# Designing a minibinder against a DUF4258 domain-containing protein

The target is a DUF4258 domain-containing protein from the Patescibacteria group.

Target sequence: MAKFIQSANLFEVRSVLGKNIRTTKRYWEFIVKFKHAELENKLPEVLKTIQKAQFVYQDTEHKEIFLYYYKINKHWICAVCRHLSQDGFLVTAYLTAKSKRRGIKVWPKKK

Starting binder: QELDFLERLPFFLKKNGASISTIRRILRKLSRAGKNLSADEKQVLEEIENVLWDFLFEKEEEQ

A model of the two together, with the target as the first chain:
Amino acid sequence: MAKFIQSANLFEVRSVLGKNIRTTKRYWEFIVKFKHAELENKLPEVLKTIQKAQFVYQDTEHKEIFLYYYKINKHWICAVCRHLSQDGFLVTAYLTAKSKRRGIKVWPKKK
Amino acid sequence: QELDFLERLPFFLKKNGASISTIRRILRKLSRAGKNLSADEKQVLEEIENVLWDFLFEKEEEQ
Repeated sequence: MAKFIQSANLFEVRSVLGKNIRTTKRYWEFIVKFKHAELENKLPEVLKTIQKAQFVYQDTEHKEIFLYYYKINKHWICAVCRHLSQDGFLVTAYLTAKSKRRGIKVWPKKK
Repeated sequence: QELDFLERLPFFLKKNGASISTIRRILRKLSRAGKNLSADEKQVLEEIENVLWDFLFEKEEEQ
């Protein structure tokens, strides 16, 4: 099976926090096809959310998990990313009415 | 498409009634398991973790 050879990154973008976030074509197809069909044809918006997030929250239970938020029209996009030592991965993304679920705000930096 | 294991995991968790606390415990164990894996193995593990994280967020929205 050539799964790893064909699982090259679909994208890699620099987040507003300076972390390079990526995922594979296989995993993005899983998100769209089986979890969040509303994201079909919305990859550019998810990438913009990571790159230009209006708010980012760090999860308190798993401190490597960051929730990036960007408002589009009447809805927010949330891109959930896992930060590692040198890069990060898109965990999931979805449309939501809320700009926060949980965690500690880490962007924009204030105080 | 070669997505059969990723597709089956959320279905299995729902069918067996996995709780939020159980999923969080699994995620903690998986984060520890990656210590000695090859880069290819780590990518597969990361995809599995992503499925579990997505499932967890979905269950938390049901509250």

Every structure and outcome here is a computer prediction, and none has been checked in the lab.

## Helix 1 and the tail of helix 3

The first trial makes F5->L in the binder's helix 1. The mutant is predicted to hold the target about as well as the starting design, which remains our baseline. Neither side chain keeps a steady contact with the target, so the ring seems dispensable here. Elsewhere, binder R24 gains a hydrogen bond to target H62 and binder N50 loses its packing on target V91, with no apparent net effect.

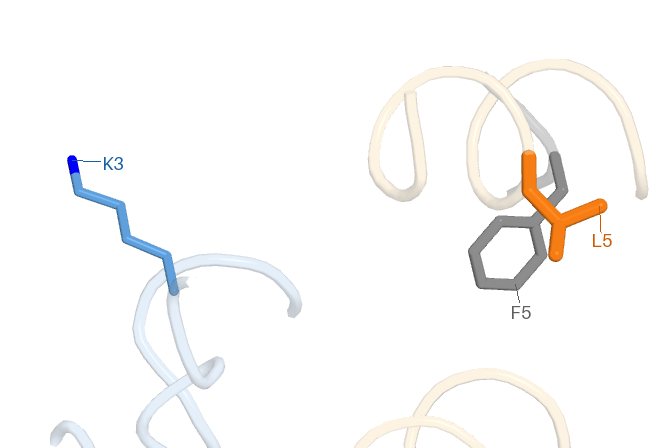
Binder F5->L near target K3, with the old side chain in gray, the new one in orange and target residues in blue. Throughout, dashed lines are the polar contacts of just the one model drawn; some don't hold up in repeat predictions, and the text doesn't count them.

Next comes F57->V, late in helix 3, which is expected to leave the binder about as potent as the baseline. F57 rests against the target's V80, T92 and R102. Valine is much shorter, but the mutant cannot be placed reliably on the target, so what it touches is unknown and the tie deserves caution. F57 stays.

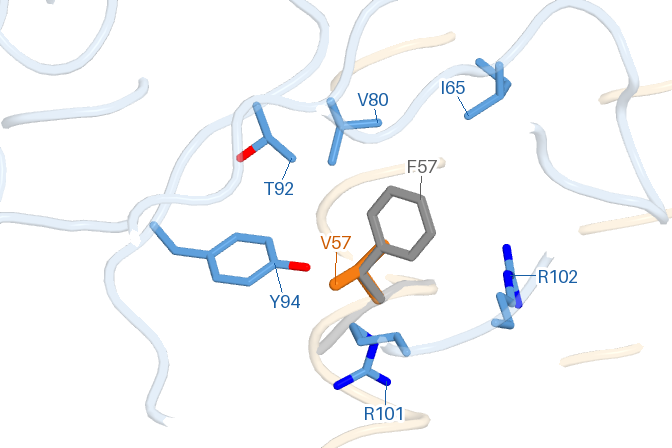
Binder F57->V, laid onto the earlier design's pose, with target I65, V80, T92, Y94, R101 and R102.

Back in helix 1, P10->F has a positive computed effect on binding. Proline only grazes the target's F30, whereas phenylalanine reaches F30, F34 and K35, all on a target helix. A large ring suits those aromatic neighbors and the hydrocarbon stem of the lysine, and removing proline may also steady the binder's helix. The design with F10 becomes the baseline.

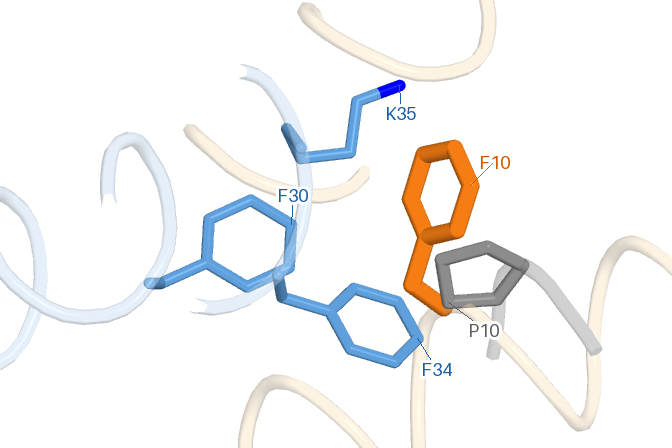
Binder P10->F with target F30, F34 and K35.

With E61->D, near the binder's C terminus, the design is predicted to grip about as well as the baseline. Binder E61 has no lasting partner in the baseline, while the shorter aspartate leans on target R101 and forms a salt bridge with it. An exposed charge pair competes with water, which may be why this one earns nothing. The mutation is not kept.

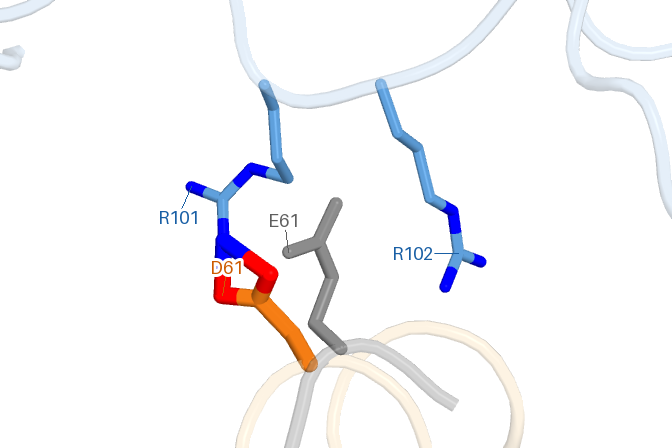
Binder E61->D with target R101 and R102.

At the other end of the chain, E2->D should leave predicted potency roughly unchanged. The mutation shortens the side chain but preserves its charge, and neither version touches the target consistently in this comparison. With little at stake at the tip of helix 1, the baseline keeps E2.

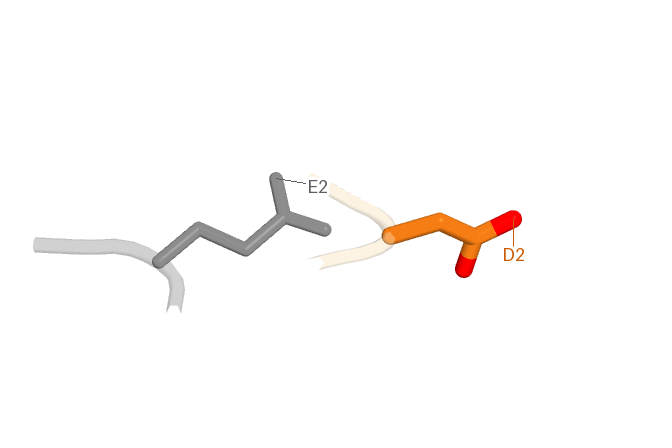
Binder E2->D, with the old binder laid onto the new pose and no target residue close enough to draw.

For binder E61->A, the computed outcome is flat. Alanine gives up the charge and merely brushes target R101, where glutamate had no steady contact, and binder E7 picks up packing on target F30. The baseline is unchanged, and an acid appears unnecessary at position 61.

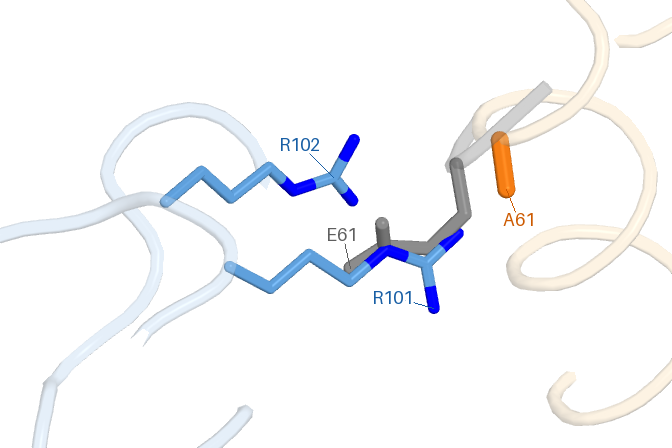
Binder E61->A with target R101 and R102.

## The target's strands and the helix around Y27

The binder carrying E46->D, in helix 3, is modelled to bind about as tightly as the baseline. Both acids form a salt bridge with target R22 and pack against target F89, on the target's strands. This site apparently tolerates a shorter side chain when the charge is retained. E46 stays.

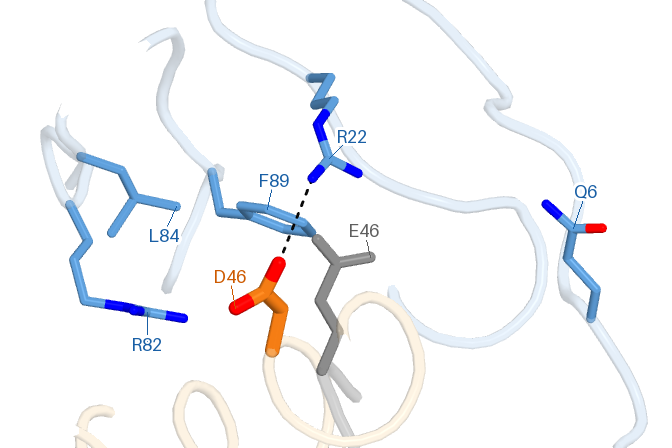
Binder E46->D with target Q6, R22, R82, L84 and F89.

One residue along, E47->T is predicted to make the binder far less potent. E47 hydrogen-bonds to target T24 and lies against target R26, forming a salt bridge with it. Threonine has neither the charge nor the reach, and its branched shape is a poorer fit for a helix. The mutant has no dependable binding pose, so these explanations are inferred from what glutamate was doing. The mutation is dropped.

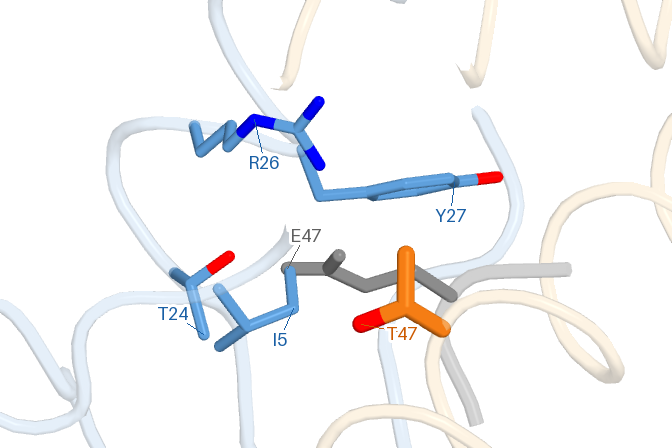
Binder E47->T with target I5, T24, R26 and Y27.

In helix 1, L6->Q comes out negative for binding in the calculation. Leucine nestles against the target's R26, Y27 and F30, while glutamine keeps only F30. Binder E47 also loses its salt bridge to target R26, and binder V51 comes off target F30, although binder E7 gains contact with that ring. A polar amide probably serves this greasy patch less well, unsettling the neighboring helix 3 contacts too. L6 is retained.

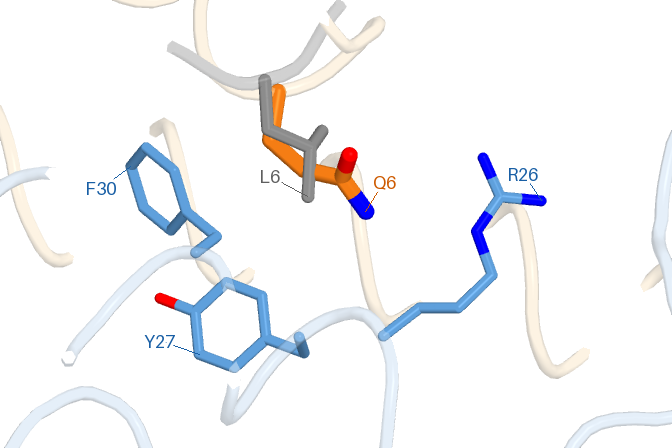
Binder L6->Q with target R26, Y27 and F30.

With N50->V, in the middle of helix 3, the binder is expected to stick far less well than the baseline. N50 packs on target Y27 and makes a backbone hydrogen bond to it. Valine could in principle make the same backbone bond, so the contacts alone do not explain the drop, and the mutant's position on the target is uncertain. Branching close to the backbone may crowd the site. The baseline keeps N50.

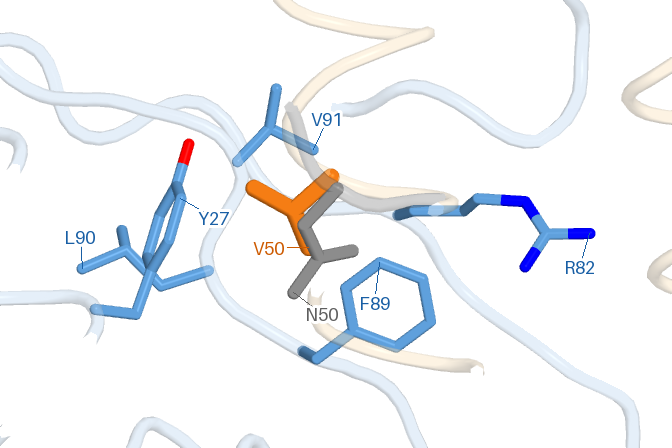
Binder N50->V with target Y27, R82, F89, L90 and V91.

A helical turn later, W53->S is predicted to cut potency sharply. Tryptophan spreads across the target's H62 and E64, in a loop, and I65, R82 and V91, on the strands. Serine is too small to cover that surface, and the mutant finds no convincing docked arrangement. The broad indole ring looks like an anchor for helix 3, and it stays.

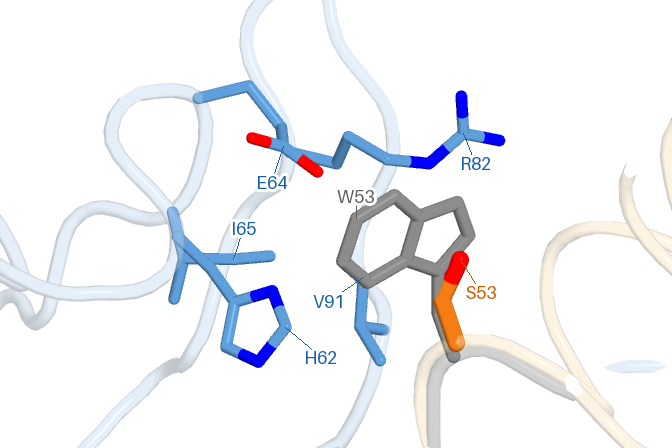
Binder W53->S with target H62, E64, I65, R82 and V91.

The computed effect of D54->E on binding is neutral. Binder D54 forms a salt bridge with target K35 and packs on target T92. Glutamate keeps both interactions, adding packing on K35 and a hydrogen bond to T92. The shared charge may be what matters, since the extra contacts bring no clear benefit. D54 remains.

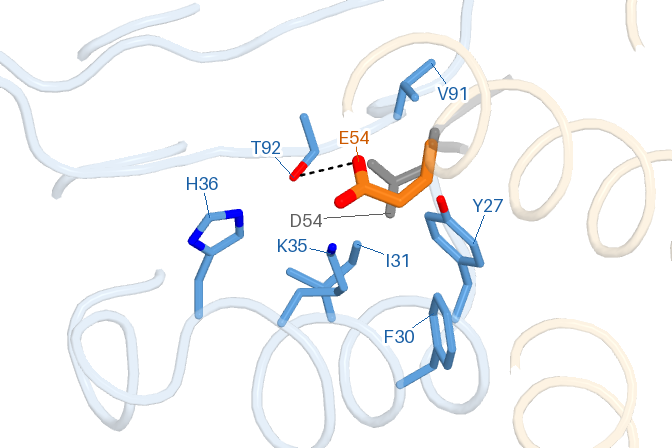
Binder D54->E with target Y27, F30, I31, K35, H36, V91 and T92.

## The two ends of helix 3

The binder bearing E46->P is predicted to hold the target less well than the baseline. Proline cannot reproduce glutamate's salt bridge to target R22, and with no backbone NH it tends to disrupt a helix. The modelled pose is too doubtful to say whether the contact with target F89 survives. Since aspartate is tolerated here, lost charge, a distorted helix or both could be responsible. The mutation is discarded.

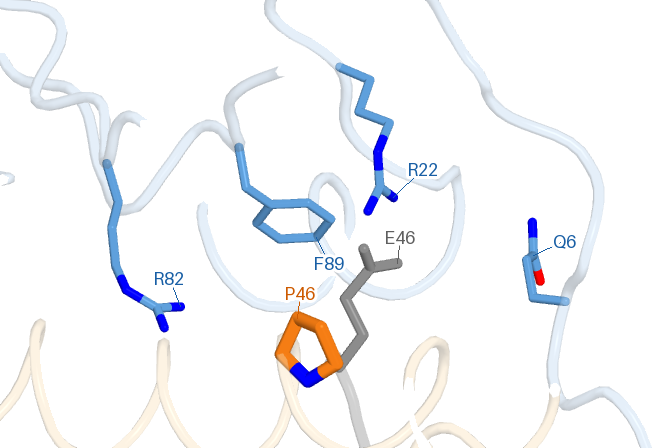
Binder E46->P with target Q6, R22, R82 and F89.

Binder E61->Y is expected to leave potency where it is. Tyrosine lays its ring on target R101, where glutamate had no regular contact, and at the opposite end of the helix binder Q43 gains a hydrogen bond to the backbone of target S7. The baseline keeps E61. With aspartate, alanine and tyrosine all tying, this position seems to contribute little.

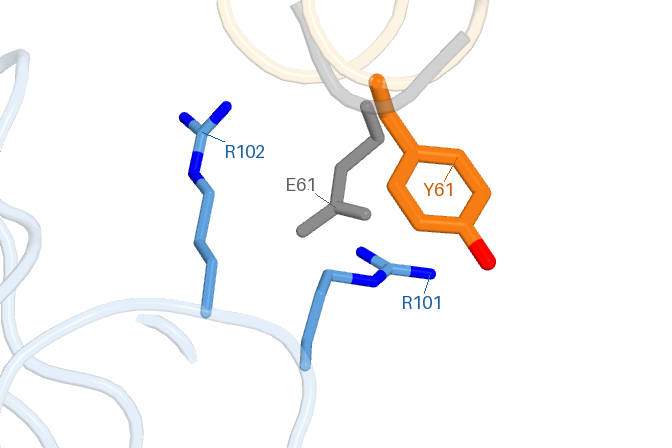
Binder E61->Y with target R101 and R102.

For Q43->D, early in helix 3, the calculation points to weaker binding. In the baseline, Q43 hydrogen-bonds to S7 in a target loop. Aspartate is shorter, cannot donate a side-chain hydrogen bond, and adds a negative charge near binder E46 and E47. Any of these could hurt, though the mutant's placement is too unsure to tell which. Q43 is kept.

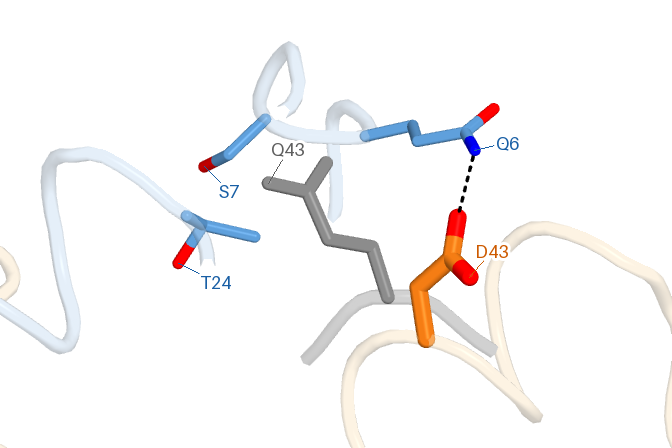
Binder Q43->D with target Q6, S7 and T24.

## The F30 and F34 patch and the flanks of helix 3

With E7->Y in helix 1, the binder is predicted to stick far better than the baseline. Both residues pack on target F34, so the partner is unchanged and the difference probably lies in the quality of the contact. Glutamate puts a water-loving charge beside a nonpolar ring, while tyrosine offers a flat aromatic face. Y7 joins F10 in the new baseline.

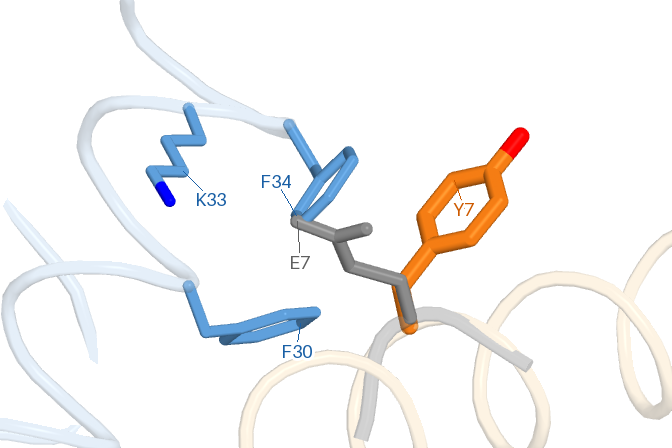
Binder E7->Y with target F30, K33 and F34.

On that background, F10->Q makes the modelled binder much less potent. Glutamine still touches target F30 and K35, as phenylalanine does, but other contacts slip: binder F5 leaves target R26, binder E47 stops packing on target T24, and binder E61 loses a salt bridge that it makes to target R102 in this baseline. Both proline and glutamine fall short of phenylalanine, suggesting that the site needs a large nonpolar surface and that reach alone is not enough. F10 stays.

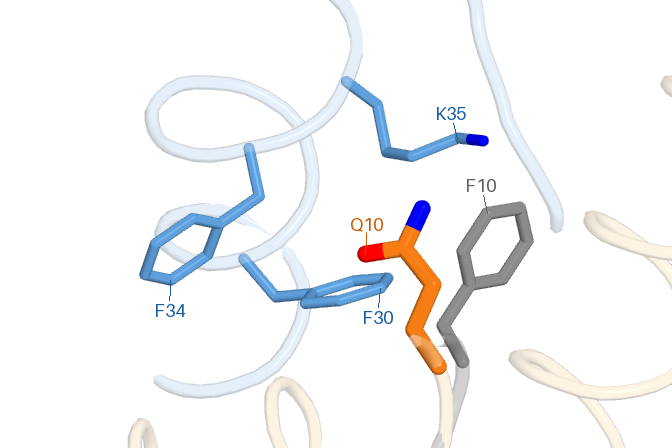
Binder F10->Q with target F30, F34 and K35.

In helix 3, F57->L is computed to be positive for binding. In this baseline, phenylalanine packs on the target's L67, V80 and R102. Leucine settles on target I65 instead, and binder L56 loses its contact with target H62. These contacts do not explain the gain by themselves. Leucine may fit more comfortably than the rigid ring while reaching further than valine, which only tied on an earlier background. L57 is carried into the baseline.

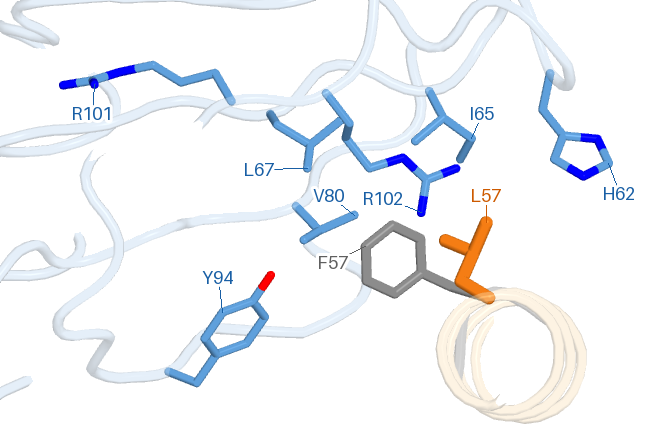
Binder F57->L with target H62, I65, L67, V80, Y94, R101 and R102.

The binder with D40->Q, at the start of helix 3, is predicted to bind about as well as the baseline. Aspartate only skims target S7, and glutamine has no persistent contact at all. The position seems too peripheral for its charge to matter much, and D40 is left in place.

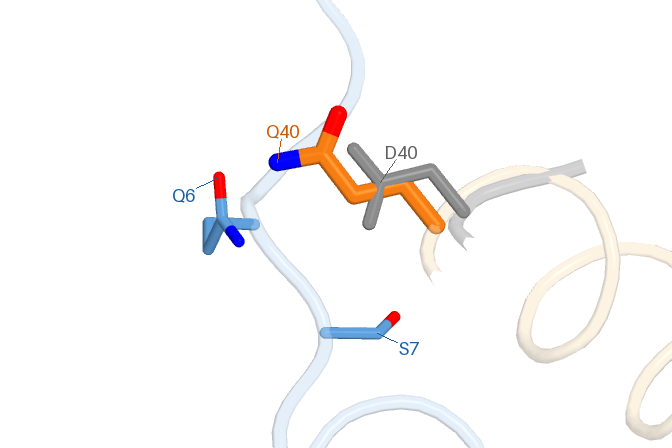
Binder D40->Q with target Q6 and S7.

## The complete interface

The best design overall carries E7->Y + P10->F + F57->L. It is predicted to bind far better than the starting design, and its interface is modelled with confidence.

Final binder: QELDFLYRLFFFLKKNGASISTIRRILRKLSRAGKNLSADEKQVLEEIENVLWDFLLEKEEEQ

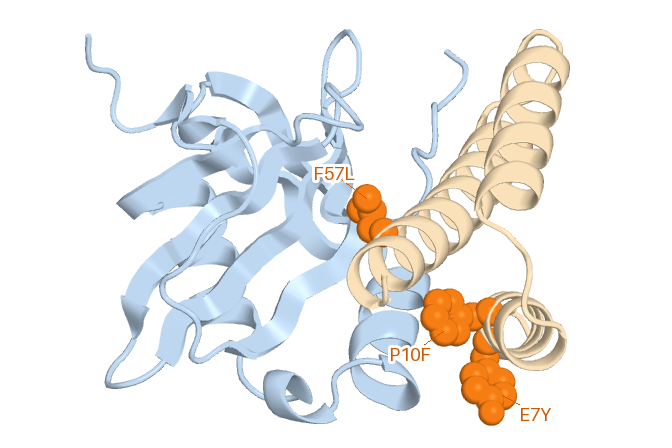
The final complex, with the target in pale blue, the binder in pale orange and the side chains that differ from the start as orange spheres.

## What this target wants

The predictions favor nonpolar and aromatic side chains on the binder's helix 1, facing the target helix that carries Y27, F30 and F34. That means leucine at binder position 6, tyrosine at 7 against target F34, and phenylalanine at 10 against target F30 and K35. Glutamine at 6 or 10, glutamate at 7 and proline at 10 all fare worse.

On helix 3, they favor a hydrophobic anchor with polar contacts alongside it. Binder W53 covers the target surface around H62, I65, R82 and V91, and a medium-sized leucine at 57 meets target I65. Binder N50 sits against target Y27, E47 engages target T24 and R26, and Q43 reaches target S7. Acids at binder positions 46 and 54 pair with target R22 and K35 respectively, and either aspartate or glutamate serves.

The models argue against shrinking W53 to serine, putting threonine at 47 or valine at 50, introducing proline at 46, or replacing Q43 with aspartate. Binder positions 2, 5, 40 and 61 are indifferent to the substitutions tried. An added contact at the rim need not improve predicted binding, and the clearest gains come from matching the target's exposed aromatic rings with aromatic rings on the binder.